# Recognition of ribosomal protein eL18 by a minibinder

A glutamate projected from a helix at the centre of the site, offering its carboxylate to hydrogen-bond donors on the binder. It belonged to large ribosomal subunit protein eL18 from an unclassified Candidatus Micrarchaeota archaeon, the target of a 71-residue minibinder. All structures and binding effects described here were computed, and none was measured.

Target sequence: MVKKGPENIQTRKLAANLEATGRKNKSGLWERVASILNKPSRSRCEVNLDRLDKITKEGDTAVVAGKILGNGALTHKLTIAYWKASASALEKIKASGSKAMTLAEMAEKNPKGSKTILVK

Starting binder sequence: GPYYDRPVSPAERAEALRIAREVFPDRDDIDEAEVVPAPSPGNLFVDLPDGWVLALAAEGDTYEPGPFRVA

Modelled complex:
């Protein structure tokens, strides 16, 4: 049994919001993200910029169902949505000319989750 | 609360794979897919071995804009 805390409540609220977005817009992507966020935190990915760079191409939109860490660099421009990101990761993303936003912000701008790669 | 998998019946799995074959007519690995419940009641995910995912509504219809890829 996972013990509840204030941070888990905020994540569950985010997951509920994304689930609702997925239902309303018939988006499997946002339902899958909601499913991941509702699992224990150990099930959420921690992805470094090196890995993110390897699995994407110039102009891709990546939805990270987890935390972005700052090791490595991006060699092409991305649009990236995340649950959490280290300060160093955000600085490097900005320096690469890429865009970063939260999952909630991406769901508002792209409610169907079209043309995205889900990173988990 | 903990989240746990709801059982997916053999009939639900069979219907999900039938639809997946229609969406991916050139694939020969559909039988290897995992079929798991989605958060919305009655909805399912079909997870293919290469990371492609098909989301299905309770009535067996596919979600739009269609399948997505997990990496």
């Amino acid at each position: 049994m996972v013990k509840k805390g204030p941070e888990n409540i905020q994540t569950r609220k985010l997951a509920a919001n994304l689930e609702a977005t997925g239902r309303k817009n018939k988006s499997g992507l946002w339902e899958r993200v909601a499913s991941i966020l509702n699992k224990p935190s150990r099930s959420r990915c921690e992805v470094n910029l090196d890995r993110l760079d390897k699995i994407t191409k110039e102009g891709d939109t990546a939805v990270v169902a987890g935390k972005i860490l700052g090791n490595g660099a991006l060699t092409h421009k991305l649009t990236i949505a995340y649950w959490k990101a280290s300060a160093s990761a955000l600085e490097k993303i900005k320096a690469s000319g890429s865009k970063a936003m939260t999952l909630a912000e991406m769901a508002e701008k792209n409610p169907k989750g079209s043309k995205t790669i889900l990173v988990k | 609360g903990p989240y746990y998998d709801r059982p997916v019946s053999p009939a639900e799995r069979a219907e999900a794979l039938r639809i997946a074959r229609e969406v991916f007519p050139d694939r020969d690995d559909i039988d290897e897919a995992e079929v798991v419940p989605a958060p919305s009641p009655g909805n399912l995910f079909v997870d293919l071995p290469d990371g492609w995912v098909l989301a299905l509504a309770a009535e067996g219809d596919t979600y739009e804009p269609g399948p997505f890829r997990v990496a």

That glutamate, Glu31, shared its helix with Gly28, Leu29 and Arg32. A binder loop and several strand residues lay against this surface, while the binder's last strand paired with the target strand containing Leu118. Each trial made one replacement in the template, meaning the best design up to that point.

## The paired strands and the helix face

The first trial, R69Q, changed a binder arginine that rested against target Ile117 and formed a backbone hydrogen bond with Leu118. Predicted affinity was essentially unchanged, and the template was kept. Glutamine lost the Ile117 contact but preserved the hydrogen bond, suggesting that the main chain mattered more here than the side chain.

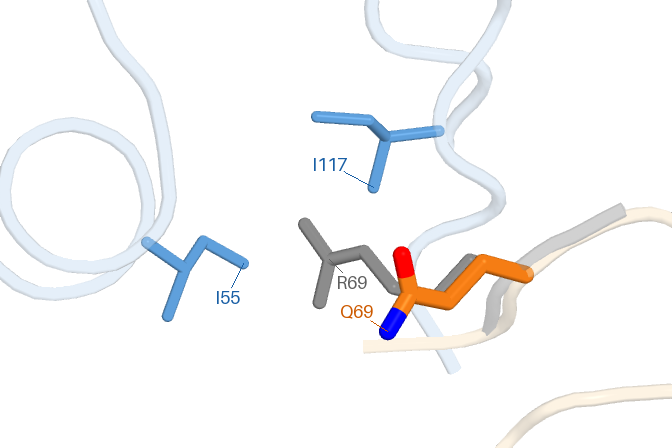
R69Q beside target Ile55 and Ile117, with the old side chain in gray, the new one in orange and target residues in blue. Each close-up shows one of several predicted models, with close polar atoms joined by dashes; the text goes by what most predictions agree on, which may be fewer bonds.

F68A removed a ring that reached from the same binder strand to target Gly28, Leu29 and Arg32. The variant scored below the template and could not be placed reliably on the target. Glycine leaves a hollow on a helix surface, which phenylalanine probably covered and alanine could not.

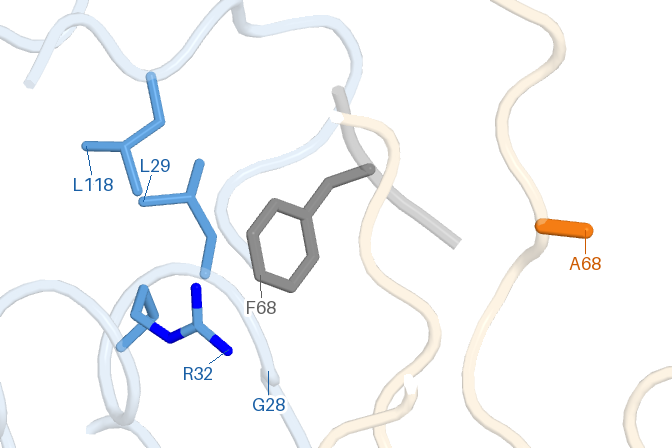
F68A overlaid on the template's pose, with target Gly28, Leu29, Arg32 and Leu118.

In the binder loop, N43M replaced an asparagine that was hydrogen-bonded to target Glu31. The modelled interaction stayed about as strong, and asparagine was retained. Methionine lay against Glu31 instead, so either the hydrogen bond contributed little or the new packing made up for it.

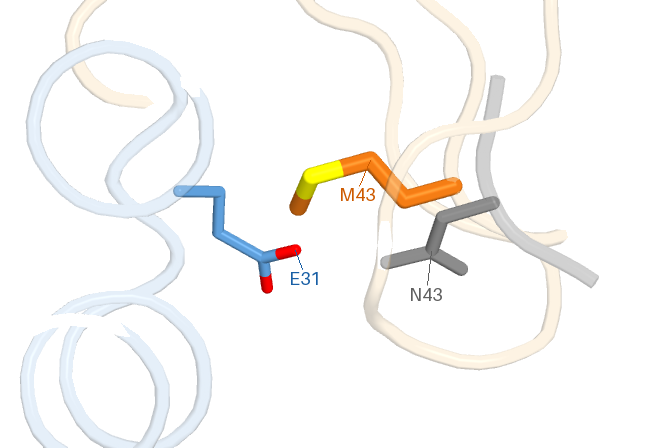
N43M beside target Glu31.

V70N put an amide in place of the binder valine that touched target Leu118 and Lys120. Predicted binding was weaker, and no dependable pose emerged. Valine favors strands and suits the hydrocarbon portions of leucine and lysine; polar asparagine probably served less well in both respects.

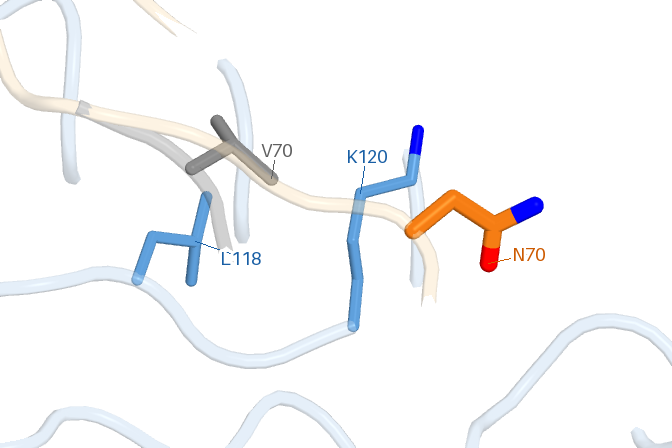
V70N overlaid on the template's pose, with target Leu118 and Lys120.

## The binder's termini and third strand

G1A added a methyl group to the binder's first residue, which had no lasting contact with the target. The variant scored about level with the template and was not adopted. Alanine found no steady partner either, and binder Pro39 lost its contact with target Ser35 at no evident cost.

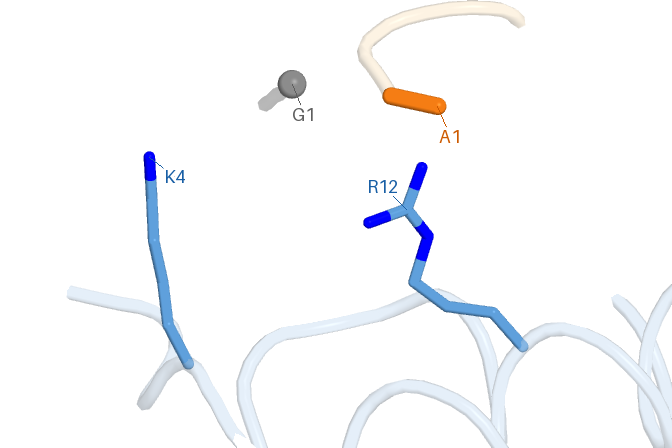
G1A with target Lys4 and Arg12.

A58R introduced a long, positive side chain on the binder's third strand, where alanine had made no persistent target contact. Predicted affinity increased, and the variant became the template.

The arginine did not engage the target itself, but its surroundings changed. Binder Glu59 and Glu64 formed salt bridges with target Lys26, and binder Ala57 settled against that lysine, while binder Tyr63 withdrew from target Lys26, Ser27 and Gly28. The benefit was probably indirect, although the contacts did not reveal how arginine caused the shift.

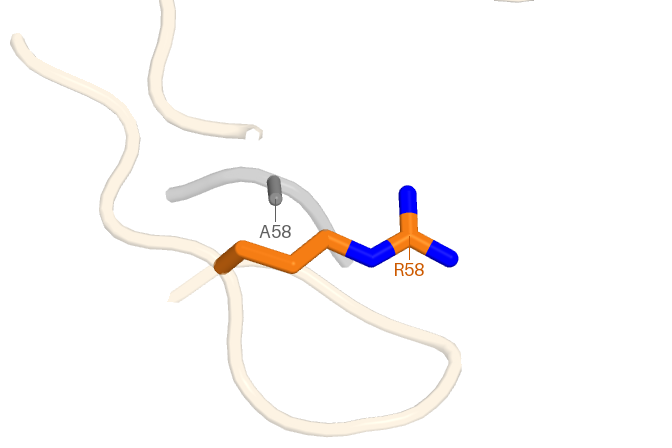
A58R, with no target residue near enough to be drawn.

On the same strand, V53F enlarged a binder valine that only grazed target Arg32. By the model, this variant was far less likely to bind. It had no well-defined pose to explain the loss, but the ring may have crowded the nearby packing against the target helix.

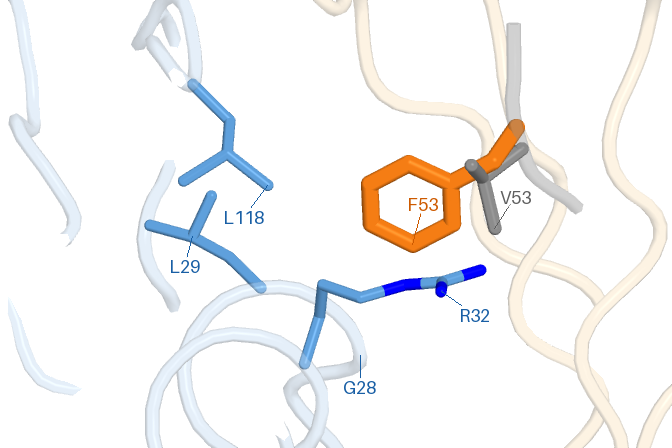
V53F with target Gly28, Leu29, Arg32 and Leu118.

A71S added a hydroxyl to the binder's last residue, which touched target Ile55 and used its backbone to hydrogen-bond with Arg51, Leu118 and Lys120. The modelled interaction became much weaker, and the binder's placement was uncertain. A polar group beside the isoleucine may have shed water without finding a partner, unsettling the end of the paired strands.

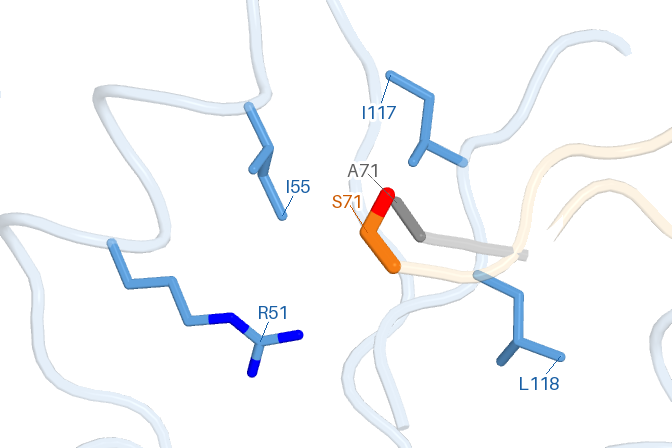
A71S with target Arg51, Ile55, Ile117 and Leu118.

A55Y placed a phenol ring on the third strand, where the binder's alanine had scarcely reached target Gly28. Predicted binding was far stronger, and the replacement joined A58R in the template. Tyrosine lay across target Lys26, Ser27, Gly28 and Glu31, and formed a hydrogen bond with Glu31. It appeared to fill vacant space over the glycine while delivering a donor to the carboxylate.

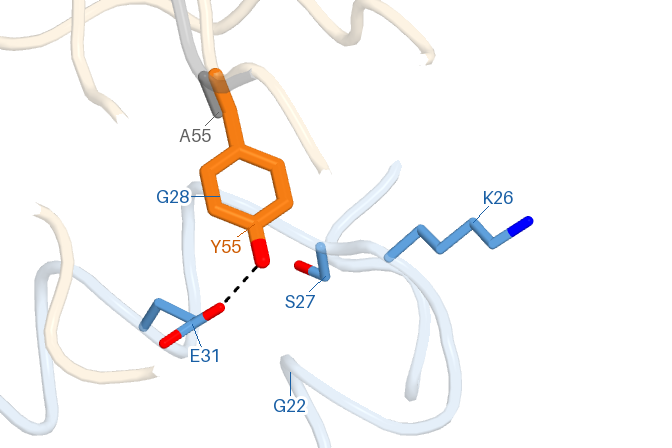
A55Y with target Gly22, Lys26, Ser27, Gly28 and Glu31.

A57R exchanged the binder alanine resting on target Lys26 for arginine. Predicted affinity decreased. Arginine still touched the lysine but brought a like charge close to it. Binder Glu59 lost its salt bridge to that lysine, and binder Tyr55 and Glu64 no longer packed against it, consistent with repulsion disturbing the whole cluster.

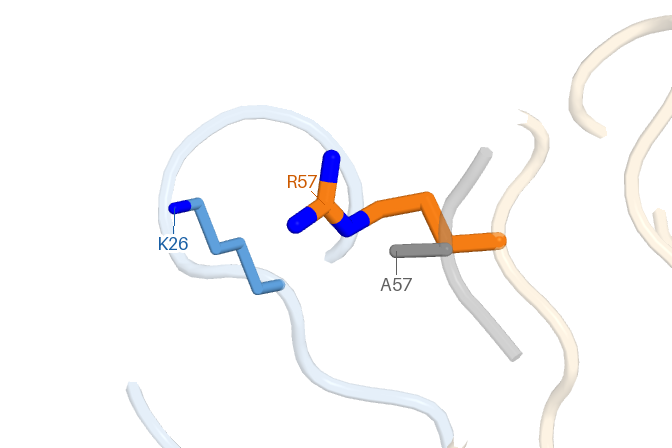
A57R beside target Lys26.

## Around the target's Glu31 and Gly28

P39D replaced a proline of the binder loop that sat against target Glu19, Glu31 and Ser35. The variant was less likely to bind, by the model. Aspartate touched Glu31 and made a backbone hydrogen bond to it, but its charge lay near both glutamates. Binder Ser40 also parted from target Arg23, and binder Asn43 lost its bond to target Glu31. Repulsion and a less constrained loop were both plausible causes.

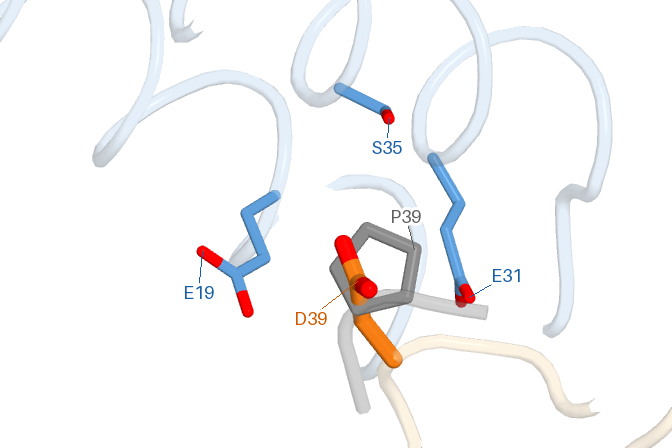
P39D with target Glu19, Glu31 and Ser35.

S40E altered the adjacent binder serine, which leaned on target Arg23 and bonded to Glu31 through both backbone and hydroxyl. This design scored far below the template. Glutamate kept the packing and the backbone bond, and even gained a salt bridge with Arg23. That apparently could not offset trading a donor for a negative charge beside Glu31.

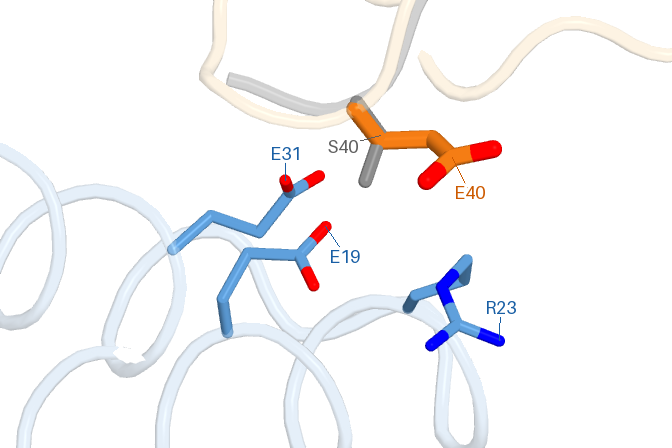
S40E with target Glu19, Arg23 and Glu31.

F68W set a larger ring at the binder position that covered target Gly28, Leu29 and Arg32. Predicted affinity decreased sharply, and the model gave no trustworthy arrangement of the complex. Together with the alanine trial, this suggested a space fitted to phenylalanine, with little tolerance for either less or more bulk.

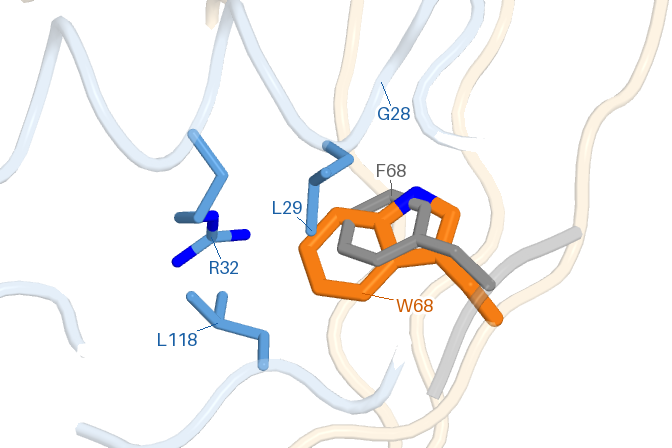
F68W with target Gly28, Leu29, Arg32 and Leu118.

P39L offered an uncharged substitute for the binder proline against target Glu19, Glu31 and Ser35. The modelled interaction got weaker. Leucine touched target Glu19, Ala34, Ser35 and Asn38 but not Glu31, while binder Ser40 gained a hydrogen bond to target Glu19 and again left Arg23. Since both replacements of Pro39 disturbed its neighbor, the proline's rigid ring probably helped to position the loop.

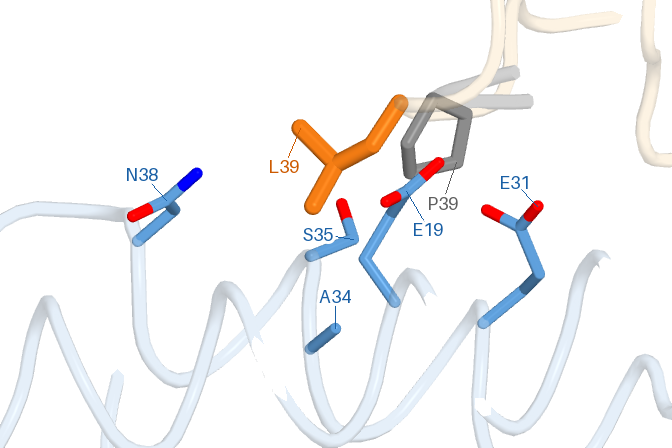
P39L with target Glu19, Glu31, Ala34, Ser35 and Asn38.

Y55E substituted a carboxylate for the binder ring that spanned target Lys26, Ser27 and Gly28 and bonded to Glu31. Predicted binding was much weaker, with no reliable pose. Glutamate could supply neither the flat surface nor the donor, and repulsion from Glu31 may have outweighed any attraction to Lys26.

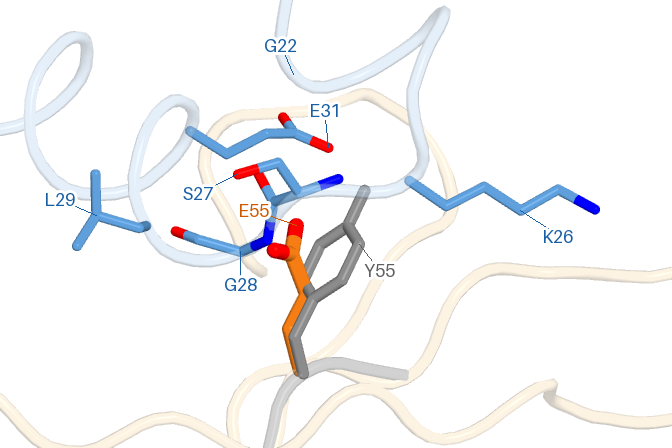
Y55E overlaid on the template's pose, with target Gly22, Lys26, Ser27, Gly28, Leu29 and Glu31.

S40Y exchanged the binder serine that touched target Arg23 and bonded to Glu31 for a longer hydroxyl-bearing residue. The variant scored below the template. Tyrosine preserved the Arg23 contact and the backbone bond, but the side-chain bond to Glu31 disappeared, as it had with glutamate. The position seemed to need a donor held close to the main chain.

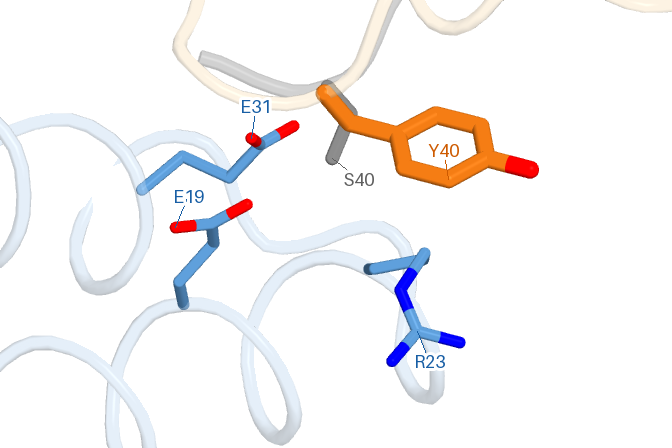
S40Y with target Glu19, Arg23 and Glu31.

G66D placed an acidic side chain on the binder's last strand, where glycine had no stable contact with the target. Predicted affinity increased, and the replacement was carried forward. Aspartate formed a hydrogen bond with the backbone of target Gly28 and a salt bridge with target Lys112. Backbone amides near the start of a helix often lack partners, so a short carboxylate probably suited both that amide and the nearby lysine.

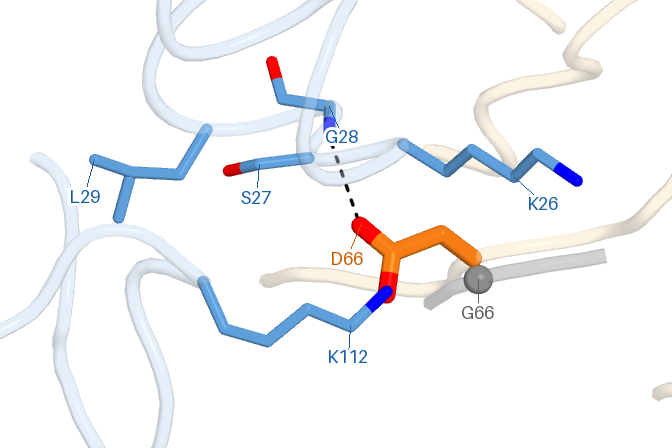
G66D with target Lys26, Ser27, Gly28, Leu29 and Lys112.

## The interface as a whole

The best design was A55Y+A58R+G66D. It scored far above the starting binder, and its interface was predicted with confidence.

Final binder sequence: GPYYDRPVSPAERAEALRIAREVFPDRDDIDEAEVVPAPSPGNLFVDLPDGWVLYLAREGDTYEPDPFRVA

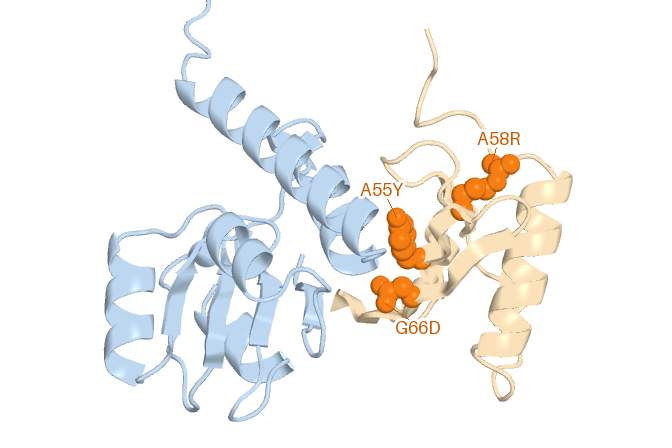
The final complex, with the target in pale blue, the binder in pale orange and side chains that differ from the start as orange spheres.

The predictions favored a binder that covered the surface around target Gly28 with fitted aromatic rings and offered neutral donors to target Glu31. On the binder, this meant tyrosine at 55, phenylalanine at 68, and serine at 40 preceded by proline at 39. Along the paired strands, they favored compact nonpolar residues, valine at binder position 70 and alanine at 71. Binder positions 1, 43 and 69 each tolerated the one alternative tried.

At the rim, the predictions favored acids facing lysines: binder Glu59 and Glu64 toward target Lys26, and binder Asp66 toward target Lys112, with binder Arg58 apparently helping indirectly. They disfavored acids near the target's glutamates, at binder positions 39, 40 and 55, and a positive charge at 57 beside target Lys26. Also disfavored were added bulk at binder positions 39, 40, 53 and 68, loss of the ring at 68, and polar side chains at 70 and 71.